# Mutating a minibinder against a metal-sensitive transcriptional regulator

The starting design was a 91-residue minibinder that laid its second and third helices against a metal-sensitive transcriptional regulator from Micrococcaceae. All structures and binding effects here came from computation, not measurement.

Target sequence: MENFMVQITGLESDPEAKKKIINRLRRAHGQLAAVIGAVEDDAHCAEIVQQLSAVSKAVDRAGFLVISSALQECMAEDEIDDDNVAQLEKLFLSFA

Starting design: FEEALERYRRKLEAALRFPGRESLRLIMAAHVEAMSVGSRAYAVVDRLAEEAEGEGEKEEVERRPAEVDAYADRVIDLTRAAKRAYLASLQ

Predicted starting complex, target first:
């Protein structure tokens, strides 16, 4: 997936998309840190699993924003490269 | 948000009627449109949170992101369902 990582680095031309992605990632990071603390404090397993589910959703939101930004950037090109489209299709199907 | 979600659901249903990769490409396009609504809402919420940090209105700031998160979650759920239907259609 090296070519896809190049497209993600192209987010430099859309700093608002990058900022939104980073904000969602920071929220997920904070939520995960709270789960680590809860495990260290011997919190009940049901509570830990519930908090992990919330972290998973936070990561999903960030991931879908990344995928949406990559798709939008690809669709804005004057010419569509079939190889790039195929790679985006594979990534879209694999994420989730 | 409800109007955008209903529009997304209809677009996904229409996309699944097309064969093969055309269906997938239409799903991807619909996903971008639905997530652009959420992305614009996140931008507004994030800007308001930055402006409010020195005012102590934390309850309002925290509630607004939750509403956008709920929209995003519903979009993601619909996207996952459409992906499952697309993959099943290939069998």
């Amino acid at each position: 997936m090296e070519n896809f990582m190049v497209q993600i680095t192209g987010l430099e031309s859309d700093p608002e998309a990058k900022k939104k992605i980073i904000n969602r990632l920071r929220r997920a990071h904070g939520q995960l840190a709270a789960v680590i603390g809860a495990v260290e404090d011997d919190a009940h397993c049901a509570e830990i699993v519930q908090q992990l589910s919330a972290v998973s959703k936070a990561v999903d939101r960030a991931g879908f924003l990344v995928i949406s930004s990559a798709l939008q950037e690809c669709m804005a090109e004057d010419e569509i490269d079939d190889d790039n489209v195929a790679q985006l299709e594979k990534l879209f199907l694999s994420f989730a | 948000f409800e109007e955008a979600l209903e529009r997304y659901r209809r677009k996904l249903e229409a996309a699944l009627r097309f064969p093969g990769r055309e269906s997938l490409r239409l799903i991807m396009a619909a996903h971008v449109e639905a997530m652009s609504v959420g992305s614009r809402a996140y931008a507004v919420v994030d800007r308001l949170a930055e402006e409010a940090e020195g005012e102590g209105e934390k309850e309002e700031v925290e509630r607004r992101p939750a509403e956008v998160d709920a929209y995003a979650d519903r979009v993601i759920d619909l996207t996952r369902a459409a992906k499952r239907a697309y993959l099943a259609s290939l069998q």

At one end of the interface, the binder's Leu24, Ile27, Met28 and His31 gathered around target Phe92, while binder Lys83 hydrogen-bonded to the backbone near the target's C-terminus. The other end was charged: the binder's Asp46, Glu50, Asp69 and Asp73 formed salt bridges with a basic target patch of Lys19, Arg24, Arg27 and Arg61.

## Design 1: A72L

According to the prediction, A72L made the binder about as good at holding the target as before. On helix 3, Ala72 had only grazed target Arg61, and leucine packed against it. Binder Met28 and Thr79 lost their respective contacts with target Leu88 and Phe64, which may have offset the gain. The starting design remained the running best.

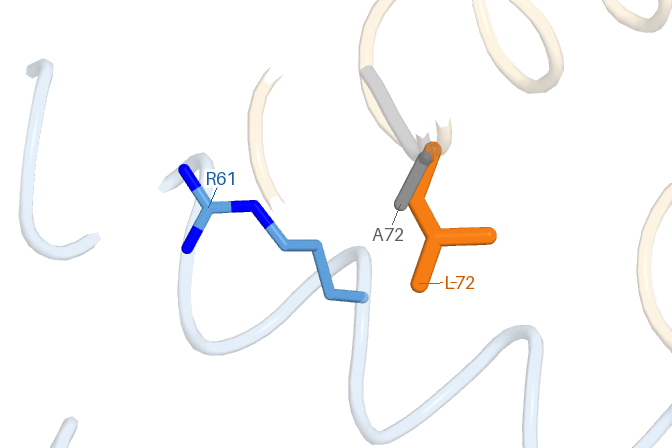
A72L beside target Arg61, with the old side chain in gray, the new one in orange and the target in blue. Dashes in these pictures mark polar contacts in a single prediction; the text counts only contacts that most of the models share.

## Design 2: R21Y+A43K+D73E

For predicted binding, R21Y+A43K+D73E was highly detrimental. Binder Arg21 and Asp73 had formed salt bridges with target Glu89 and Arg61, and binder Ala43 had brushed target Lys20. The variant could not be placed reliably, so its contacts were unknown. Removing a charge partner for Glu89 and putting lysine near Lys20 were both plausible costs. The mutations were dropped.

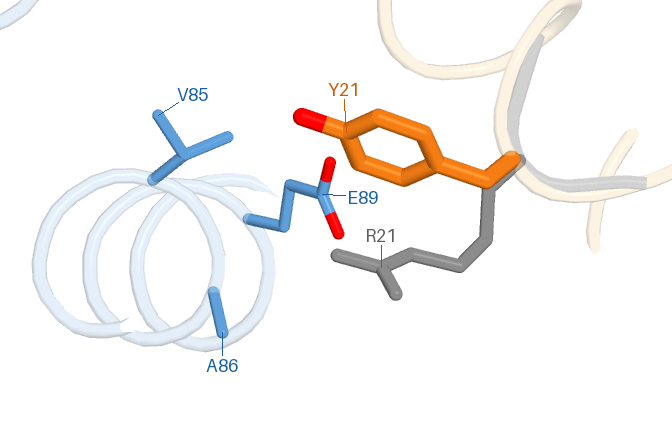
R21Y, overlaid on the earlier design's pose, with target Val85, Ala86 and Glu89.

## Design 3: R21E+E50K+D69P

With R21E+E50K+D69P, the binder's modelled hold loosened sharply, and no trustworthy pose emerged. The charge reversals would set Glu21 against target Glu89 and Lys50 against target Lys19, turning attraction into repulsion. Proline would remove Asp69's salt bridges to target Arg27 and Arg61 and might distort helix 3. Any of these could have contributed, and none was kept.

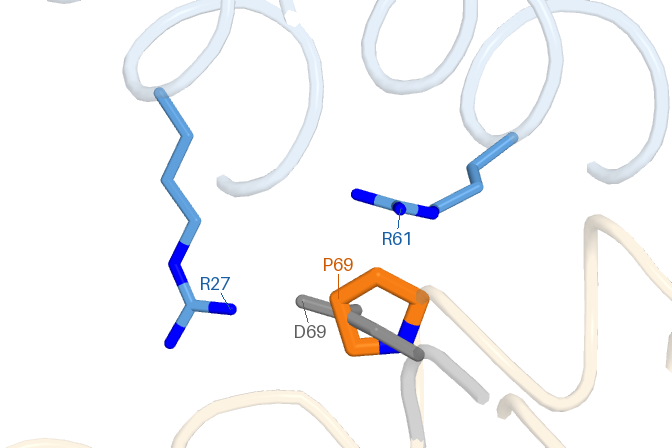
D69P, overlaid on the earlier design's pose, with target Arg27 and Arg61.

## Design 4: P65L

P65L was predicted to make the binder better at holding the target. Pro65, in helix 3, had scarcely reached target Arg27, whereas leucine packed against it. Arg27 also switched its salt bridge from binder Asp69 to Glu62. Leucine can lie along the carbon stem of an arginine and suits a helix better than proline, so either property may have helped. This became the running best.

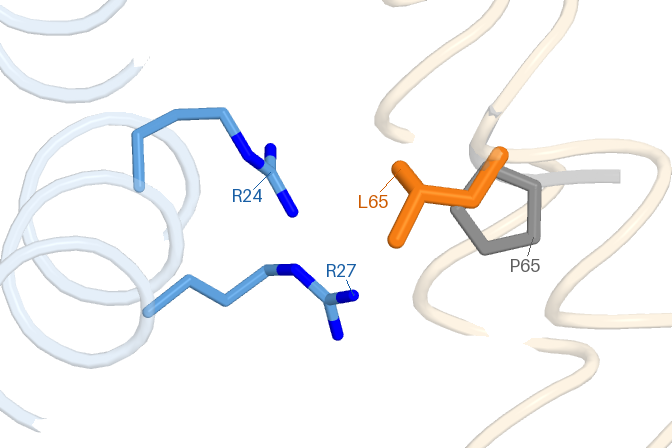
P65L with target Arg24 and Arg27.

## Design 5: L24M+D73A+Y86F

The computed effect of L24M+D73A+Y86F on binding was strongly detrimental. Met24 kept leucine's contacts with target Glu89, Phe92 and Leu93, and Phe86 still rested on Leu93. Ala73, however, gave up the salt bridge to target Arg61, and binder Met28, Met35 and Tyr42 each lost some packing. The missing bridge was a reasonable suspect, though it was not tested alone. Design 4 stayed the running best.

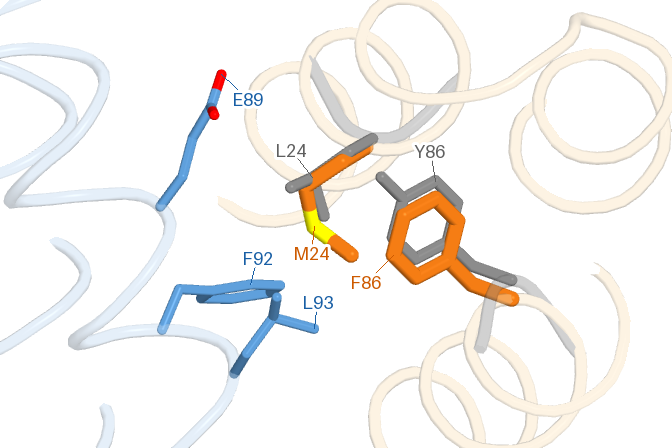
L24M and Y86F with target Glu89, Phe92 and Leu93.

## Design 6: R47M

With R47M, the predicted hold was essentially unchanged. Neither arginine nor methionine at this helix 2 position made lasting contact with the target, probably explaining why the charge mattered so little. The mutation was not carried forward.

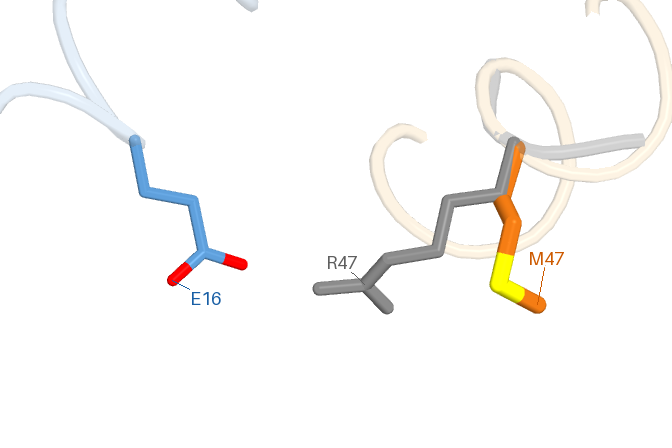
R47M with target Glu16.

## Design 7: F18L+A43G+A72L

According to the prediction, F18L+A43G+A72L made the binder better at holding the target. Loop position 18 had no stable target contact before or after, Gly43 skimmed target Lys20 as alanine had, and Leu72 packed against target Arg61. Binder Ser39 gained a backbone hydrogen bond with Lys20, while binder Tyr42 lost its packing on that lysine and Thr79 left target Phe64.

Glycine may have given Lys20 room to settle. But A72L alone had been neutral in the starting design, and the contacts did not single out a cause. All three mutations joined P65L in the running best.

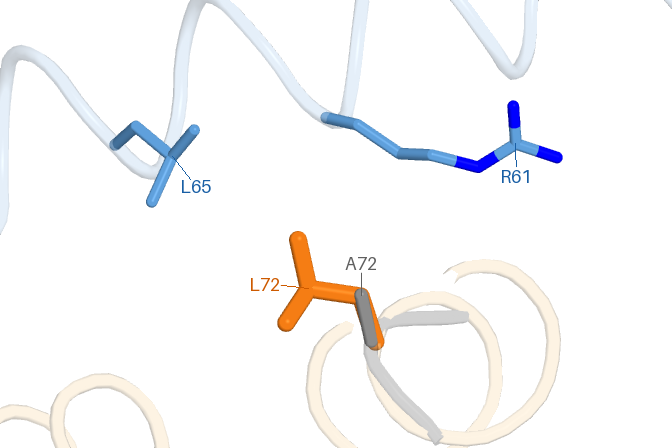
A72L with target Arg61 and Leu65.

## Design 8: V32A+G43A+I76E

For modelled binding, V32A+G43A+I76E was very damaging. Binder Val32 had packed against target Leu71 and Gln72, and Ile76 against target Asp60, Arg61 and Phe64. Ala32 made only glancing contact, while Glu76 and Ala43 made none that lasted, and the backbone hydrogen bond between binder Ser39 and target Lys20 disappeared. Lost hydrophobic packing and a new acid near Asp60 were likely costs. The set was discarded.

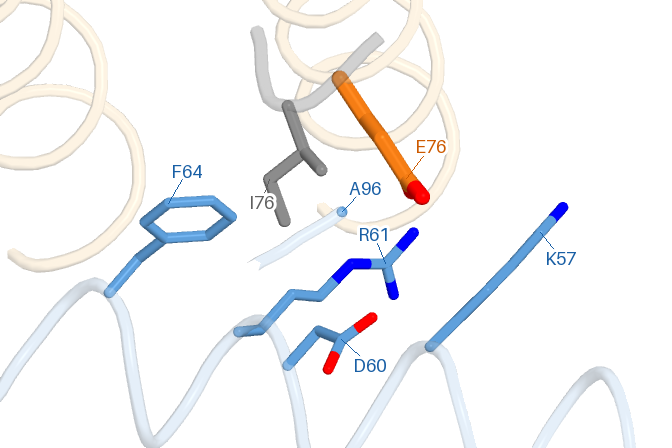
I76E with target Lys57, Asp60, Arg61, Phe64 and Ala96.

## Design 9: D46A

With D46A, the computed hold loosened greatly. From helix 2, Asp46 had hydrogen-bonded to target Asn23 and formed a salt bridge with target Arg24, and alanine could do neither. Binder Asp69 picked up a bridge to Arg24, but that apparently could not replace an acid positioned to serve both partners. Asp46 stayed.

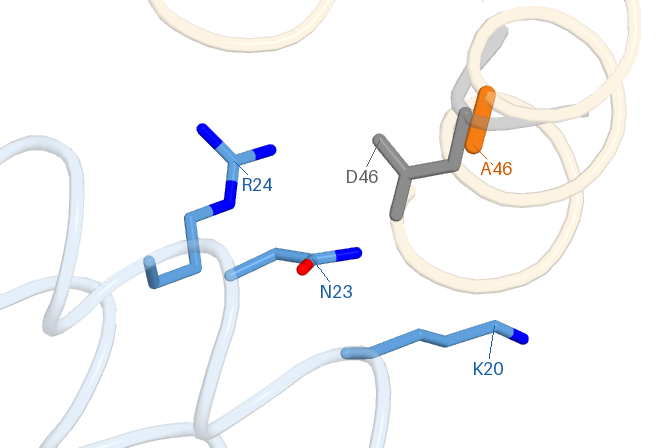
D46A with target Lys20, Asn23 and Arg24.

## Design 10: G43F+D73E

G43F+D73E was predicted to make the binder worse at holding the target. Phe43 reached target Glu16, but binder Ser39 lost its backbone hydrogen bond with target Lys20, as it had when position 43 returned to alanine. Glu73 preserved the salt bridge to target Arg61. Bulk at 43 or the longer, more flexible acid at 73 may have been responsible. Neither was kept.

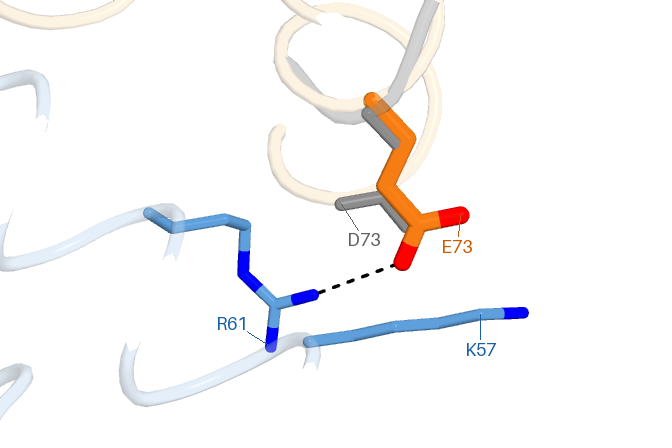
D73E with target Lys57 and Arg61.

## Design 11: E62Y+D73Q

For predicted binding, E62Y+D73Q was detrimental. Tyr62 lost glutamate's salt bridge to target Arg27 and found no stable partner. Gln73 traded the bridge to target Arg61 for a hydrogen bond and packed against target Lys57. Neutral side chains seemed a poorer match for this basic surface, and design 7 remained the running best.

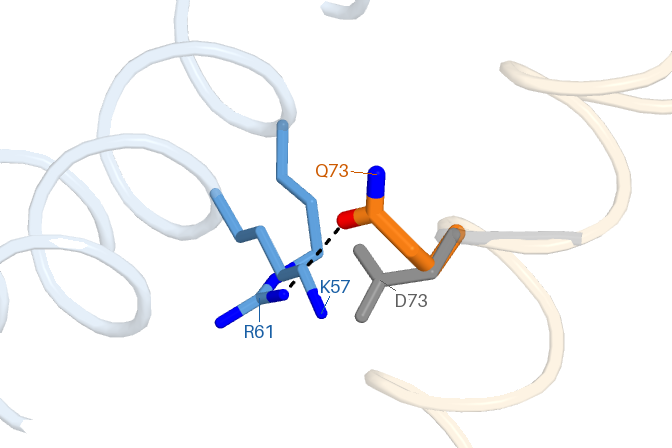
D73Q with target Lys57 and Arg61.

## Design 12: R80Y+K83R

With R80Y+K83R, both on helix 3, the modelled hold tightened greatly. Arg80 had formed a salt bridge with target Asp60 and a hydrogen bond to the backbone of target Ala96. Tyr80 instead hydrogen-bonded to Asp60, kept packing against Ala96 and added target Phe64, which binder Thr79 also regained.

Arg83 retained lysine's hydrogen bonds to the backbone of target Phe92 and Phe95 and reached that of Leu93 too. Arginine's broad tip suits the carbonyls exposed where a helix ends, and tyrosine combines a packing surface with a hydroxyl. Either or both may have driven the gain, and the pair entered the running best.

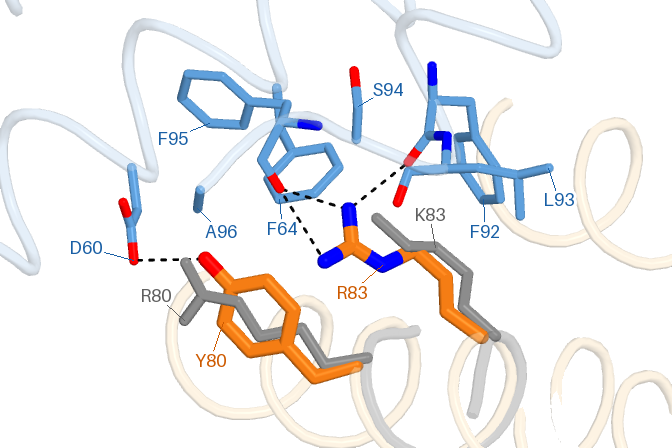
R80Y and K83R with target Asp60, Phe64 and Phe92 through Ala96.

## Design 13: R83F

According to the prediction, R83F made the binder far worse at holding the target, leaving no dependable pose. Phenylalanine's side chain cannot donate the hydrogen bonds that Arg83 made to the backbone of target Phe92, Leu93 and Phe95. This suggested that hydrophobic bulk was not enough here. Arg83 stayed.

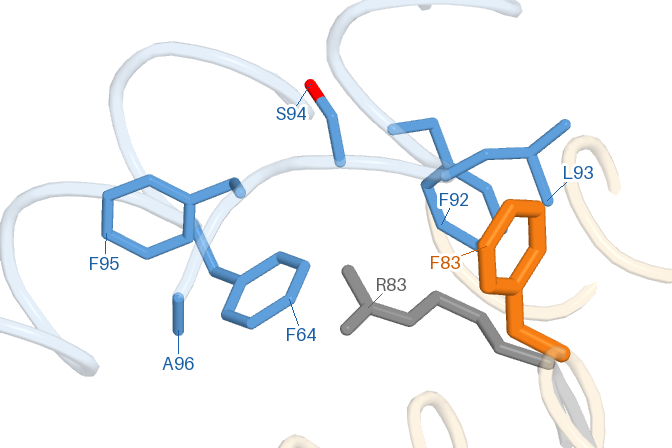
R83F, overlaid on the earlier design's pose, with target Phe64 and Phe92 through Ala96.

## Design 14: Y80M+Y86F

For computed binding, Y80M+Y86F was severely detrimental. Met80 touched target Asp60 and Phe64 but lacked tyrosine's hydrogen bond to Asp60 and its contact with target Ala96. Phe86 still met target Leu93, while binder His31 and Met35 lost packing on the target's hydrophobic face. Y86F had also appeared in design 5, so the loss could not be pinned on position 80. Both tyrosines were retained.

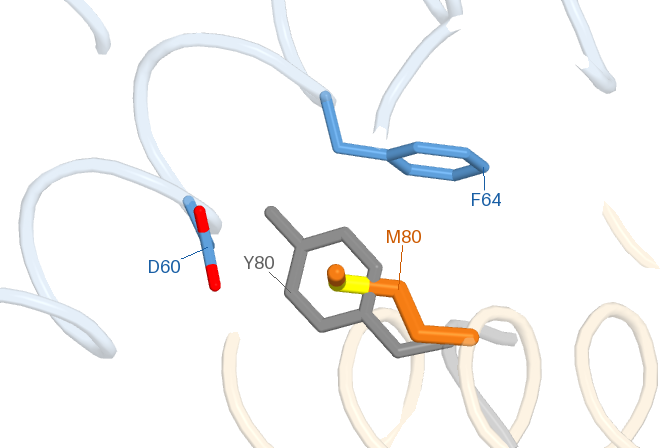
Y80M with target Asp60 and Phe64, the old binder overlaid on the new pose.

## Design 15: E50K+I76V

With E50K+I76V, the expected hold loosened drastically, and the binder's placement became uncertain. Lys50 would face a like charge in its former salt-bridge partner, target Lys19. Valine would offer less surface than Ile76 to target Asp60, Arg61 and Phe64. Their effects could not be separated, and both were dropped.

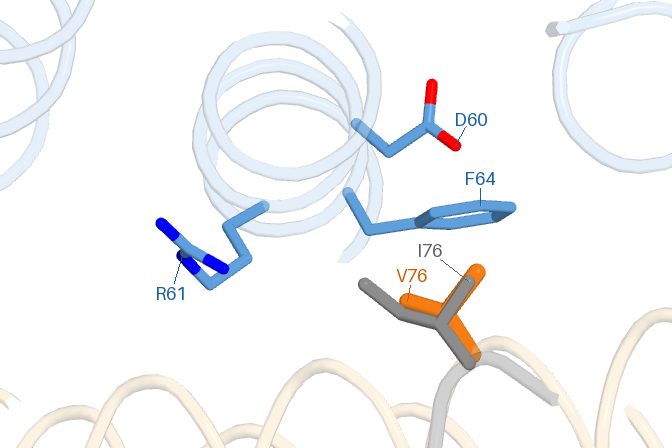
I76V, overlaid on the earlier design's pose, with target Asp60, Arg61 and Phe64.

## Design 16: V32P+D73Y

V32P+D73Y was predicted to make the binder worse at holding the target. Pro32 kept valine's contacts with target Leu71, Gln72 and Met75 but lost Ser68, and may have strained helix 2. Tyr73 stayed against target Lys57 but forfeited the salt bridge to target Arg61. The running best did not change.

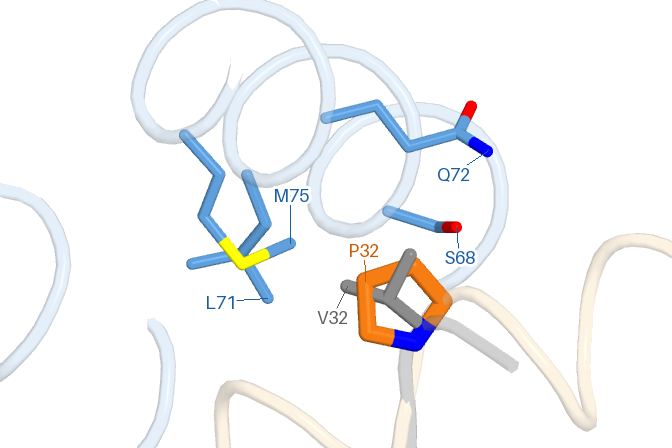
V32P with target Ser68, Leu71, Gln72 and Met75.

## The final design

The overall best was design 12, carrying F18L+A43G+P65L+A72L+R80Y+K83R. It was predicted to bind far better than the start, with a confidently modelled interface.

Final sequence: FEEALERYRRKLEAALRLPGRESLRLIMAAHVEAMSVGSRAYGVVDRLAEEAEGEGEKEEVERRLAEVDAYLDRVIDLTYAARRAYLASLQ

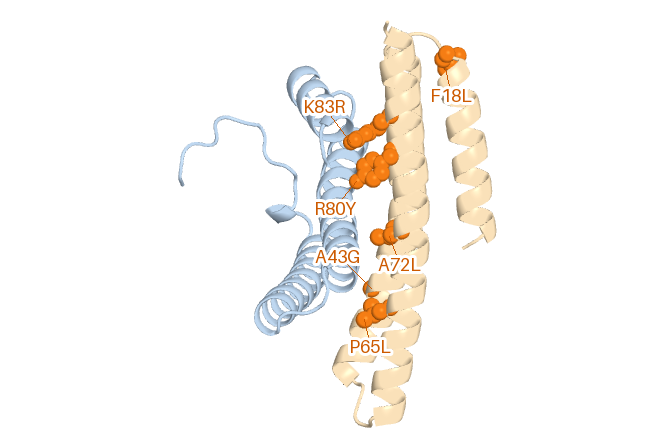
The final complex, with the target in pale blue, the binder in pale orange and side chains that differ from the start as orange spheres.

## What this target wants from a binder

The predictions favored a largely hydrophobic surface against target Phe64, Leu71, Phe92 and Leu93, supplied by the binder's Leu24, Ile27, Met28, His31, Val32, Met35, Ile76 and Tyr86. Near the target's C-terminus, they favored the pairing of binder Tyr80, which both packed and hydrogen-bonded, with Arg83, a donor to the target backbone.

Against the basic patch, they favored binder acids. Asp46 had the clearest support, while the evidence for Glu50, Glu62, Asp69 and Asp73 came from combined mutations, as did that for binder Arg21 opposite target Glu89. Leucine at binder position 65 improved predicted binding by itself, whereas Leu18, Gly43 and Leu72 did so only as a group.

The clearest changes to avoid were stripping the acid from binder position 46 and the hydrogen-bond donor from 83. The predictions also disfavored combinations that reversed paired charges, replaced Asp73 or the tyrosines at 80 and 86, shrank Val32, shortened or charged Ile76, or put proline into an interface helix.